# A nanobody against the protein component of ribonuclease P

Target, the ribonuclease P protein component from Pseudomonadota: MLSFPFKARLSQPCHYRRVFDGPNVKVSSKAFLLLAVENSDGTSRLGIIVAKKHIRLASRRNRIKRIVREQFRLSPLGPSMDLVVLARSPADELDNPAVWQDIEKLWHQINATAERRWAG

Starting nanobody: QVQLQESGGGLVQAGGSLRLSCAASERPVSRLNTGWYRQAPGKEREFVATINRRGTTYYADSVKGRFTISRDNAKNTVYLQMNSLKPEDTAVYYCAARESYGDIQKSYWGQGTQVTVSS

Co-folded model of the target and the binder:
């Protein structure tokens, strides 16, 4: 049974504020910025920002979001976190395999950083 | 709720091998990202190996070439084959799993199994 709290779903703006304003860890590539803060409830949450000013075509933005969501579902094990993935203009220049590989590397990096910062 | 039960730990001489098992219940392992962590006395928990739902594996540098993670969907079990064991591999080994629900993931941990590698 999915046990996602109703308050957490309605608190999306709070989720982004916690990540941007909190004691975040971050990793980046030319194409993406990942920001994360620890949470303590055993649940990881994903937010995705793909701004129209960076990637003009809606189909291109939706492509990025779909890959990021699937990578989130497949991401390596690590600490629970509230995570924001922010796409930068160069993400539009990458094909699907390249986006996949770039996000996969960043998942490894942010999990390693989080393990050092939050587990100890 | 996903439950994880580890087995296969024990005492082994340096250079030896062990195979750890992690049996999952309530959910197919094919829907989970699963893996192994370890914690030695007085040290922080460290990543060992993971296998995602698509079968892609990742390893810590300290175990690459010596350890192999695998999955048997029919037995709903994940394995860690540990070869060429060293005393520094001595630790409690934890199985972990992560299940996704849209943009939310839940993590589950086993109780741990002790691996002791003697000189």
């Amino acid at each position: 049974m999915l046990s996602f709290p109703f308050k957490a779903r309605l608190s999306q703006p709070c989720h982004y504020r916690r990540v941007f304003d909190g004691p975040n860890v971050k990793v980046s590539s030319k194409a993406f910025l990942l920001l994360a803060v620890e949470n303590s409830d055993g649940t990881s949450r994903l937010g995705i920002i793909v701004a129209k000013k960076h990637i003009r075509l809606a189909s291109r933005r939706n492509r990025i979001k779909r890959i990021v969501r699937e990578q989130f579902r497949l991401s390596p094990l690590g600490p629970s976190m509230d995570l924001v993935v922010l796409a930068r203009s160069p993400a539009d220049e990458l094909d699907n395999p390249a986006v996949w590989q770039d996000i996969e590397k960043l998942w490894h990096q942010i999990n390693a950083t989080a393990e050092r910062r939050w587990a100890g | 709720q996903v439950q994880l039960q580890e087995s296969g730990g024990g005492l082994v001489q340096a250079g030896g091998s062990l195979r750890l098992s992690c049996a999952a219940s309530e959910r197919p392992v094919s829907r989970l990202n699963t893996g192994w962590y370890r914690q030695a006395p007085g040290k922080e928990r460290e990543f060992v190996a993971t296998i995602n739902r698509r079968g892609t594996t990742y390893y810590a540098d300290s175990v690459k070439g010596r350890f192999t993670i695998s999955r048997d969907n029919a037995k709903n079990t994940v394995y860690l084959q540990m070869n060429s064991l060293k005393p520094e591999d001595t630790a409690v080994y934890y199985c972990a799993a992560r299940e996704s629900y849209g943009d939310i993931q839940k993590s589950y941990w086993g109780q741990g199994t002790q691996v002791t590698v003697s000189s």

The site centred on target residues Arg69 to Gly78, where a helix runs into a loop, and on the neighbouring stretch from Gly42 to Leu46, mostly strand. The binder's CDR3 paired with that strand backbone to backbone, while CDR1, CDR2 and the framework gathered around target Leu74, Pro76 and Leu77. Numbering is sequential along each chain and follows no antibody scheme.

Structures and outcomes alike were computed: a prediction, not an assay, decided each verdict. Each round made one edit to the template, meaning the best design so far.

## 1. Asn33 to Tyr

Binder Asn33, in CDR1, hydrogen-bonded to the backbone of target Arg73, Leu74 and Ser75 and rested against Leu74. Predicted affinity after the edit to Tyr was reduced. The variant could not be placed reliably on the target. A large ring probably fitted poorly so close to the target backbone.

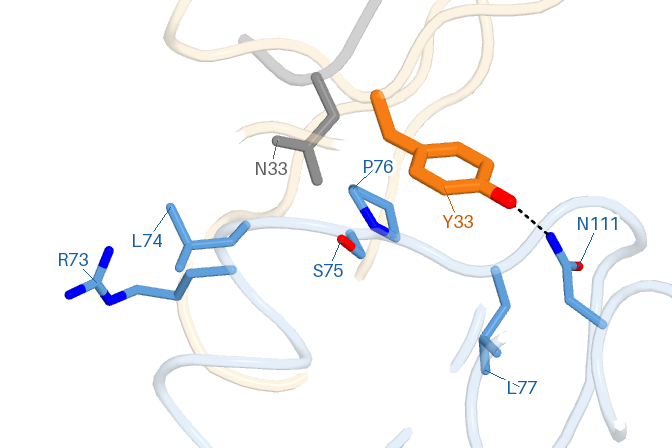
Asn33 to Tyr, with the old side chain gray, the new one orange and target residues, including Arg73 to Leu77, blue. Here and below, any dashes link polar atoms that lie close in one sampled model; the discussion ignores those that don't recur across predictions.

## 2. Asn33 to Leu

Leu at the same position exchanged the amide bonded to the target backbone for a branched hydrocarbon. This edit hurt predicted binding. No dependable pose emerged; although smaller than Tyr, Leu may still have reached too far.

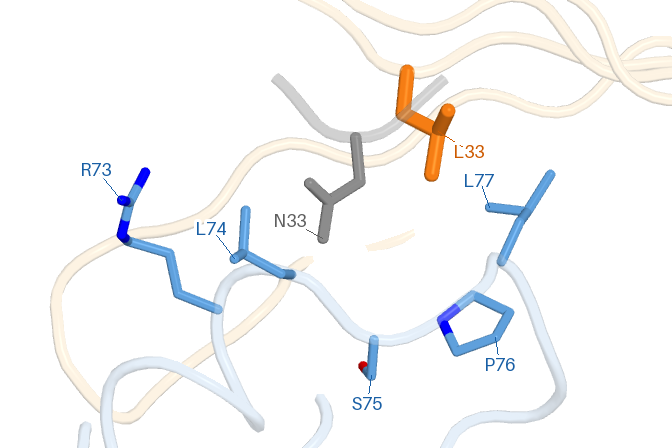
Asn33 to Leu beside target residues Arg73 to Leu77.

## 3. Asp103 to Trp

Binder Asp103, in CDR3, lay against target Leu46, paired with its backbone and formed a salt bridge with target Arg69. Against the template, the Trp variant lost on predicted affinity. Its binding mode was uncertain. Trp cannot form the salt bridge, and its bulk may also have disturbed the strand pairing.

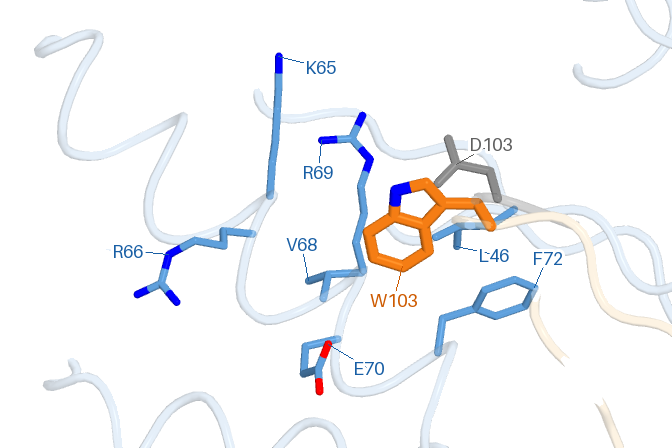
Asp103 to Trp, laid onto the template's pose, near target Leu46, Arg69 and Phe72.

## 4. Arg53 to Lys

Binder Arg53, in CDR2, touched target Leu74 and sat near the like charge of target Arg73. The Lys variant behaved as a compromised binder in the prediction, with no clear placement on the target. Lys kept the positive charge but lacked the flat guanidinium group, so it may have sacrificed packing without easing repulsion.

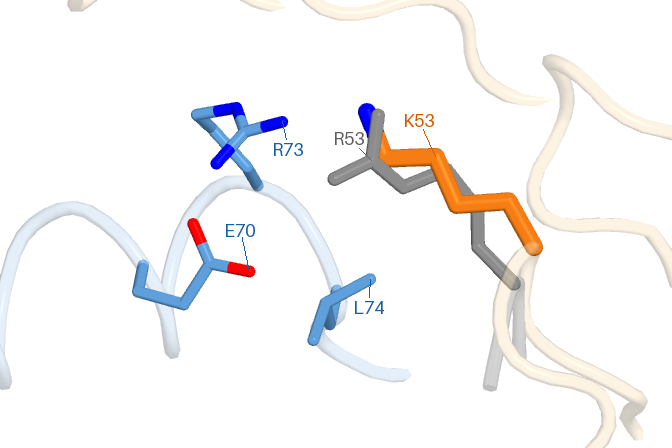
Arg53 to Lys with target Glu70, Arg73 and Leu74.

## 5. Gln105 to Met

Binder Gln105, in CDR3, paired backbone to backbone with target Ser44. It also lay against target Phe72 and hydrogen-bonded to that residue's backbone. According to the prediction, Met made the binder worse at holding the target. The new contacts were unresolved, but Met has similar length and no amide, which suggested that the side-chain hydrogen bond mattered.

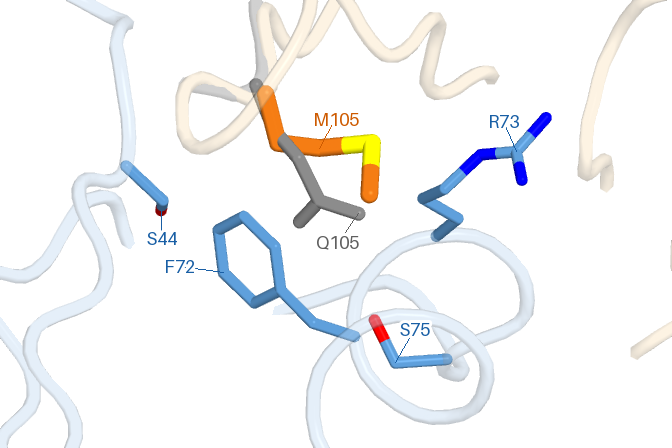
Gln105 to Met with target Ser44, Phe72, Arg73 and Ser75.

## 6. Asn33 to Ile

The template still carried Asn33, bonded to the target backbone from Arg73 to Ser75. After the edit to Ile, computed affinity fell, and no trustworthy complex was obtained. Ile branches closer to the backbone than Leu but has the same volume, and it may likewise have been too large.

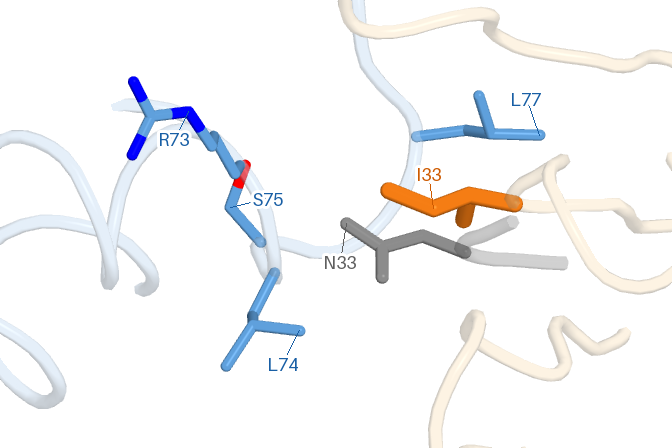
Asn33 to Ile with target Arg73, Leu74, Ser75 and Leu77.

## 7. Ala97 to Leu

Binder Ala97, at the base of CDR3, only grazed target Leu77. Enlarging it to Leu was predicted to hurt binding, and left the pose in doubt. A light contact need not mean spare room: the added carbons may have crowded the target loop or the binder's own residues.

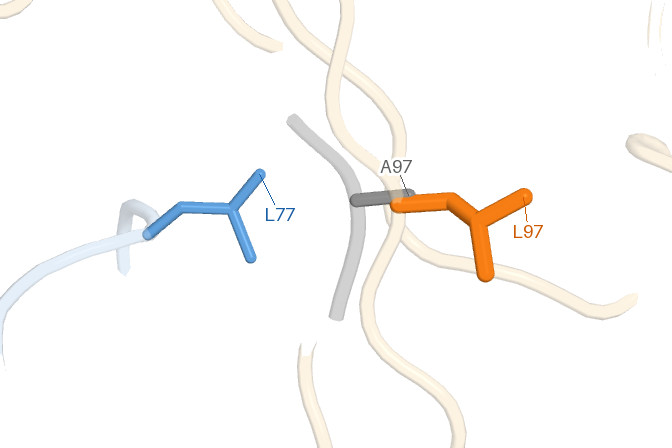
Ala97 to Leu beside target Leu77.

## 8. Tyr58 to Leu

Binder Tyr58, in CDR2, lay across target Pro76, Glu104 and His108 and hydrogen-bonded to Glu104. The Leu variant lost to the template on modelled affinity. It had no well-defined pose. Leu offers neither a flat ring nor a hydroxyl, and probably could not span this surface.

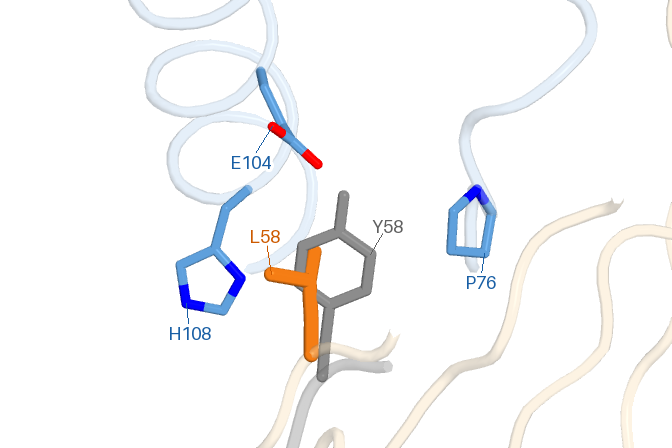
Tyr58 to Leu with target Pro76, Glu104 and His108.

## 9. Asn33 to Val

Val was next to replace binder Asn33, removing the amide that bonded to the backbone of target Arg73, Leu74 and Ser75. In the prediction, this variant behaved as a greatly improved binder, and it became the template.

Val33 nestled against target Leu77. Elsewhere, binder Asn52 gained a hydrogen bond to the backbone of target Leu74, and binder Arg98 gained bonds to that of target Arg73 and Ser75. Binder Tyr37 lost its bonds to the backbone of target Leu77 and Gly78, and binder Arg53 lost contact with Leu74.

Neighbouring residues thus took over the backbone partners of Asn33. Val, one carbon smaller than Leu or Ile, was probably compact enough to allow this rearrangement while supplying a nonpolar contact.

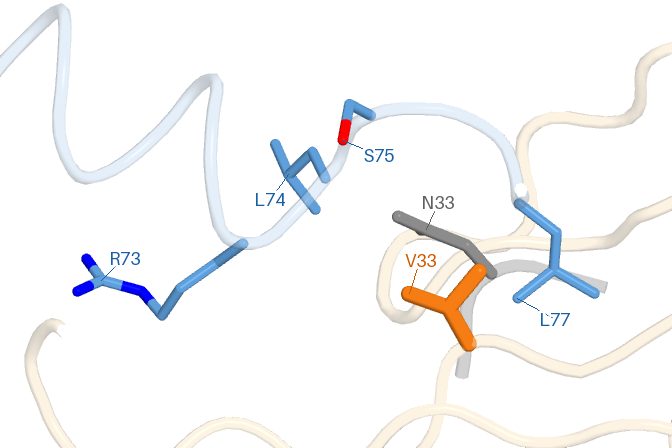
Asn33 to Val with target Arg73, Leu74, Ser75 and Leu77.

## 10. Gly35 to Tyr

In the Val33 template, binder Gly35 of CDR1 made only glancing contact with target Leu77. Tyr was predicted to make the binder far worse at holding the target. No reliable pose was found. The absence of a side chain here probably left room for Leu77 that a ring would fill.

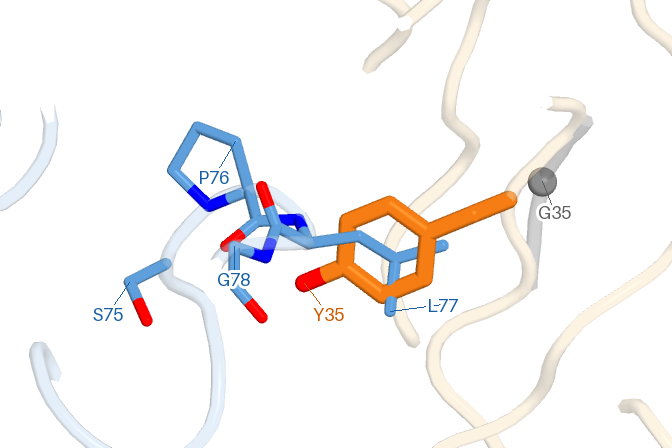
Gly35 to Tyr, laid onto the template's pose, beside target Ser75 to Gly78.

## 11. Ser100 to Asn

Binder Ser100, in CDR3, lightly brushed target Arg73. Expected affinity after the edit to Asn was reduced. Yet Asn100 sat more fully against Arg73, and binder Tyr37 regained its hydrogen bond to the backbone of target Gly78. These added contacts did not explain the loss.

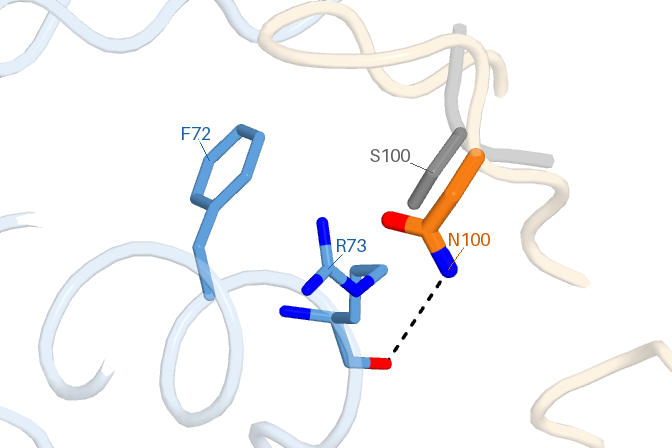
Ser100 to Asn with target Phe72 and Arg73.

## 12. Lys106 to Ala

Binder Lys106, in CDR3, only skimmed target Gly42 and Thr43. Trimming it to Ala hurt predicted binding severely and left the complex ill-defined. Such faint contacts did not account for so large an effect. Lys106 may have supported the conformation of its neighbours, Gln105 and Ser107, which paired with the target backbone.

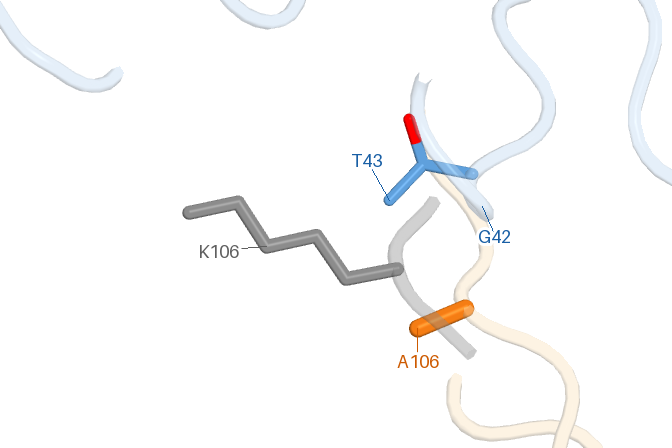
Lys106 to Ala with target Gly42 and Thr43.

## 13. Asn52 to Phe

Binder Asn52, in CDR2, leaned on target Leu74 and hydrogen-bonded to its backbone. Against the template, the Phe variant lost heavily on computed affinity. It could not be positioned with confidence. Phe lacks the bonding amide and was probably too bulky for this close approach.

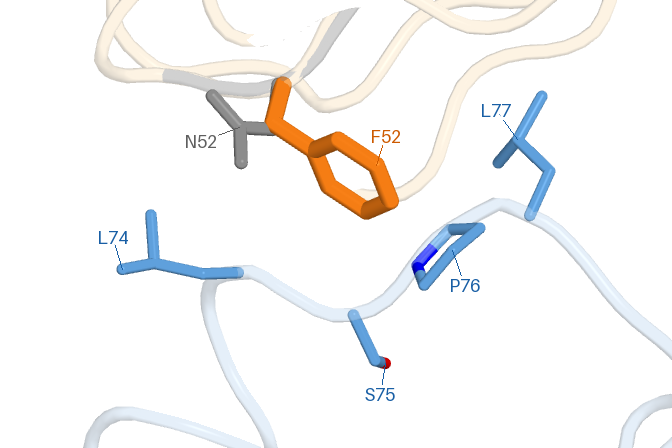
Asn52 to Phe, laid onto the template's pose, beside target Leu74 to Leu77.

## 14. Lys106 to Glu

Glu reversed the charge of binder Lys106, at the fringe of target Gly42 and Thr43. The variant was modelled as a badly compromised binder, with no settled pose. Together with the Ala result, this suggested that the positive charge or long chain of Lys mattered, although the contacts did not show how.

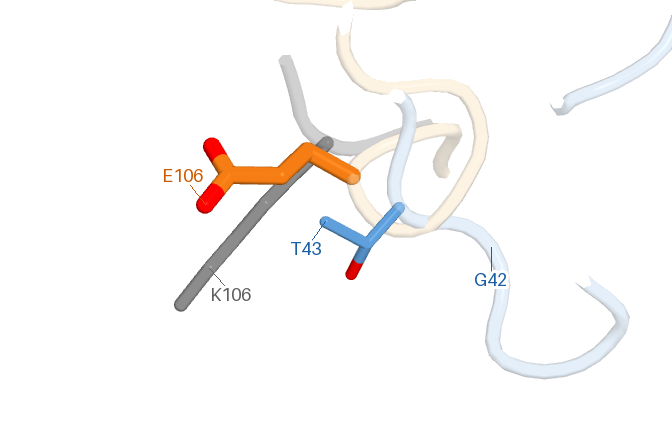
Lys106 to Glu, laid onto the template's pose, with target Gly42 and Thr43.

## 15. Gly35 to Leu

Leu added an aliphatic side chain at binder Gly35, which had scarcely reached target Leu77. According to the prediction, the binder became much worse at holding the target. Its placement was uncertain. With both Tyr and Leu disfavoured, lack of space was the simplest explanation.

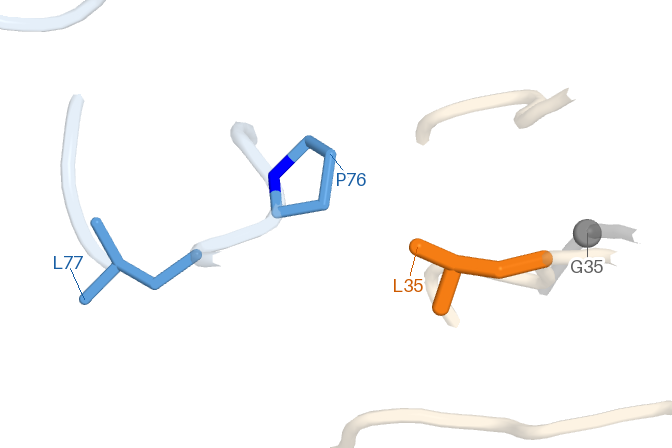
Gly35 to Leu with target Pro76 and Leu77.

## 16. Tyr58 to Ile

In this template, binder Tyr58 rested on target Pro76. Predicted affinity after the edit to Ile was sharply reduced, and no credible pose resulted. Aromatic rings stack well against proline, and neither Ile here nor Leu earlier seemed able to replace that broad face.

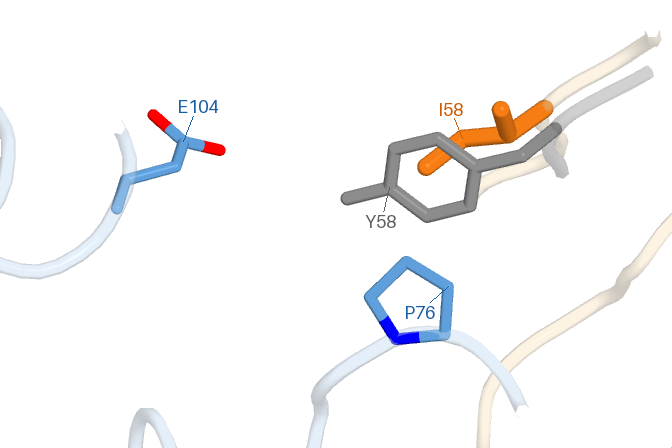
Tyr58 to Ile with target Pro76 and Glu104.

## 17. Arg53 to Pro

Binder Arg53 remained near the positive charge of target Arg73 but no longer rested on Leu74. The edit to Pro helped predicted binding, and this variant became the template.

Pro53 restored the contact with target Leu74. Unlike Lys, Pro removed the charge, and its ring may also have steadied CDR2. Any electrostatic relief was probably partial, because binder Arg54 now lay near target Arg73.

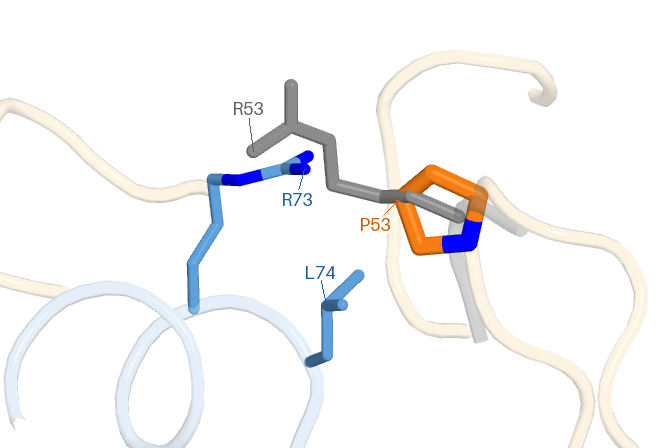
Arg53 to Pro with target Arg73 and Leu74.

## 18. Arg54 to Val

Binder Arg54, in CDR2, formed a salt bridge with target Glu70, touched Leu74 and lay near the like charge of Arg73. The Val variant roughly tied with the template on predicted affinity, so Arg54 stayed. Val54 kept the Leu74 contact, and the lost attraction and lost repulsion may have cancelled.

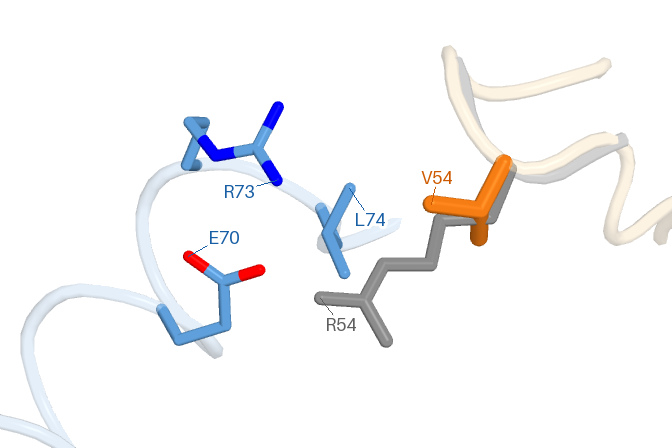
Arg54 to Val with target Glu70, Arg73 and Leu74.

## The best design and what the target wanted

The best design carried Asn33 to Val and Arg53 to Pro. It was predicted to bind far better than the start, and its interface was modelled with confidence.

Final nanobody: QVQLQESGGGLVQAGGSLRLSCAASERPVSRLVTGWYRQAPGKEREFVATINPRGTTYYADSVKGRFTISRDNAKNTVYLQMNSLKPEDTAVYYCAARESYGDIQKSYWGQGTQVTVSS

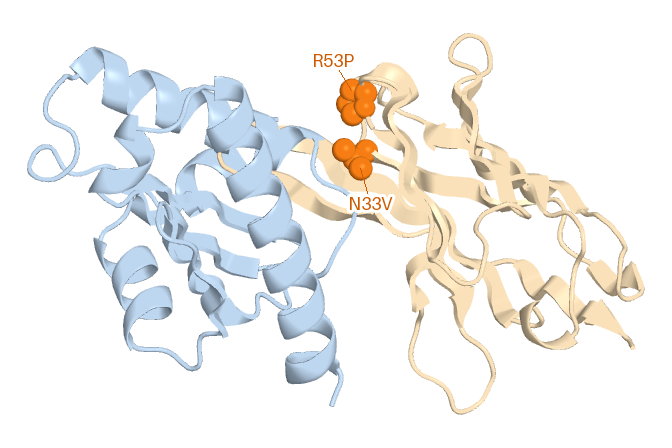
The whole final complex, with the target pale blue, the binder pale orange and the changed side chains, Val33 and Pro53, as orange spheres.

The predictions favoured compact nonpolar side chains against the target's leucines: binder Val33 on Leu77 and binder Pro53 on Leu74. Around them, the target backbone from Phe72 to Pro76 took hydrogen bonds from binder Asn52, Arg98 and Gln105. The amides at 52 and 105 were preferred to the nonpolar replacements tried, while Arg98 was never edited.

Along the target strand, binder Asp103, Gln105 and Ser107 carried the backbone pairing, and the acidic side chain at 103 met target Arg69. The predictions also favoured keeping the binder's aromatic Tyr58, along with Ser100 and Lys106 despite their sparse contacts. Binder position 54 accepted Arg or Val about equally.

The edits to avoid, on this computed evidence, were side chains larger than Val at binder position 33, added bulk at 35, 52, 97 or 103, aliphatic replacements at 58 and a positive charge at 53. Hydrophobic side chains appeared to help only where they were small enough to fit and left the target backbone its polar partners.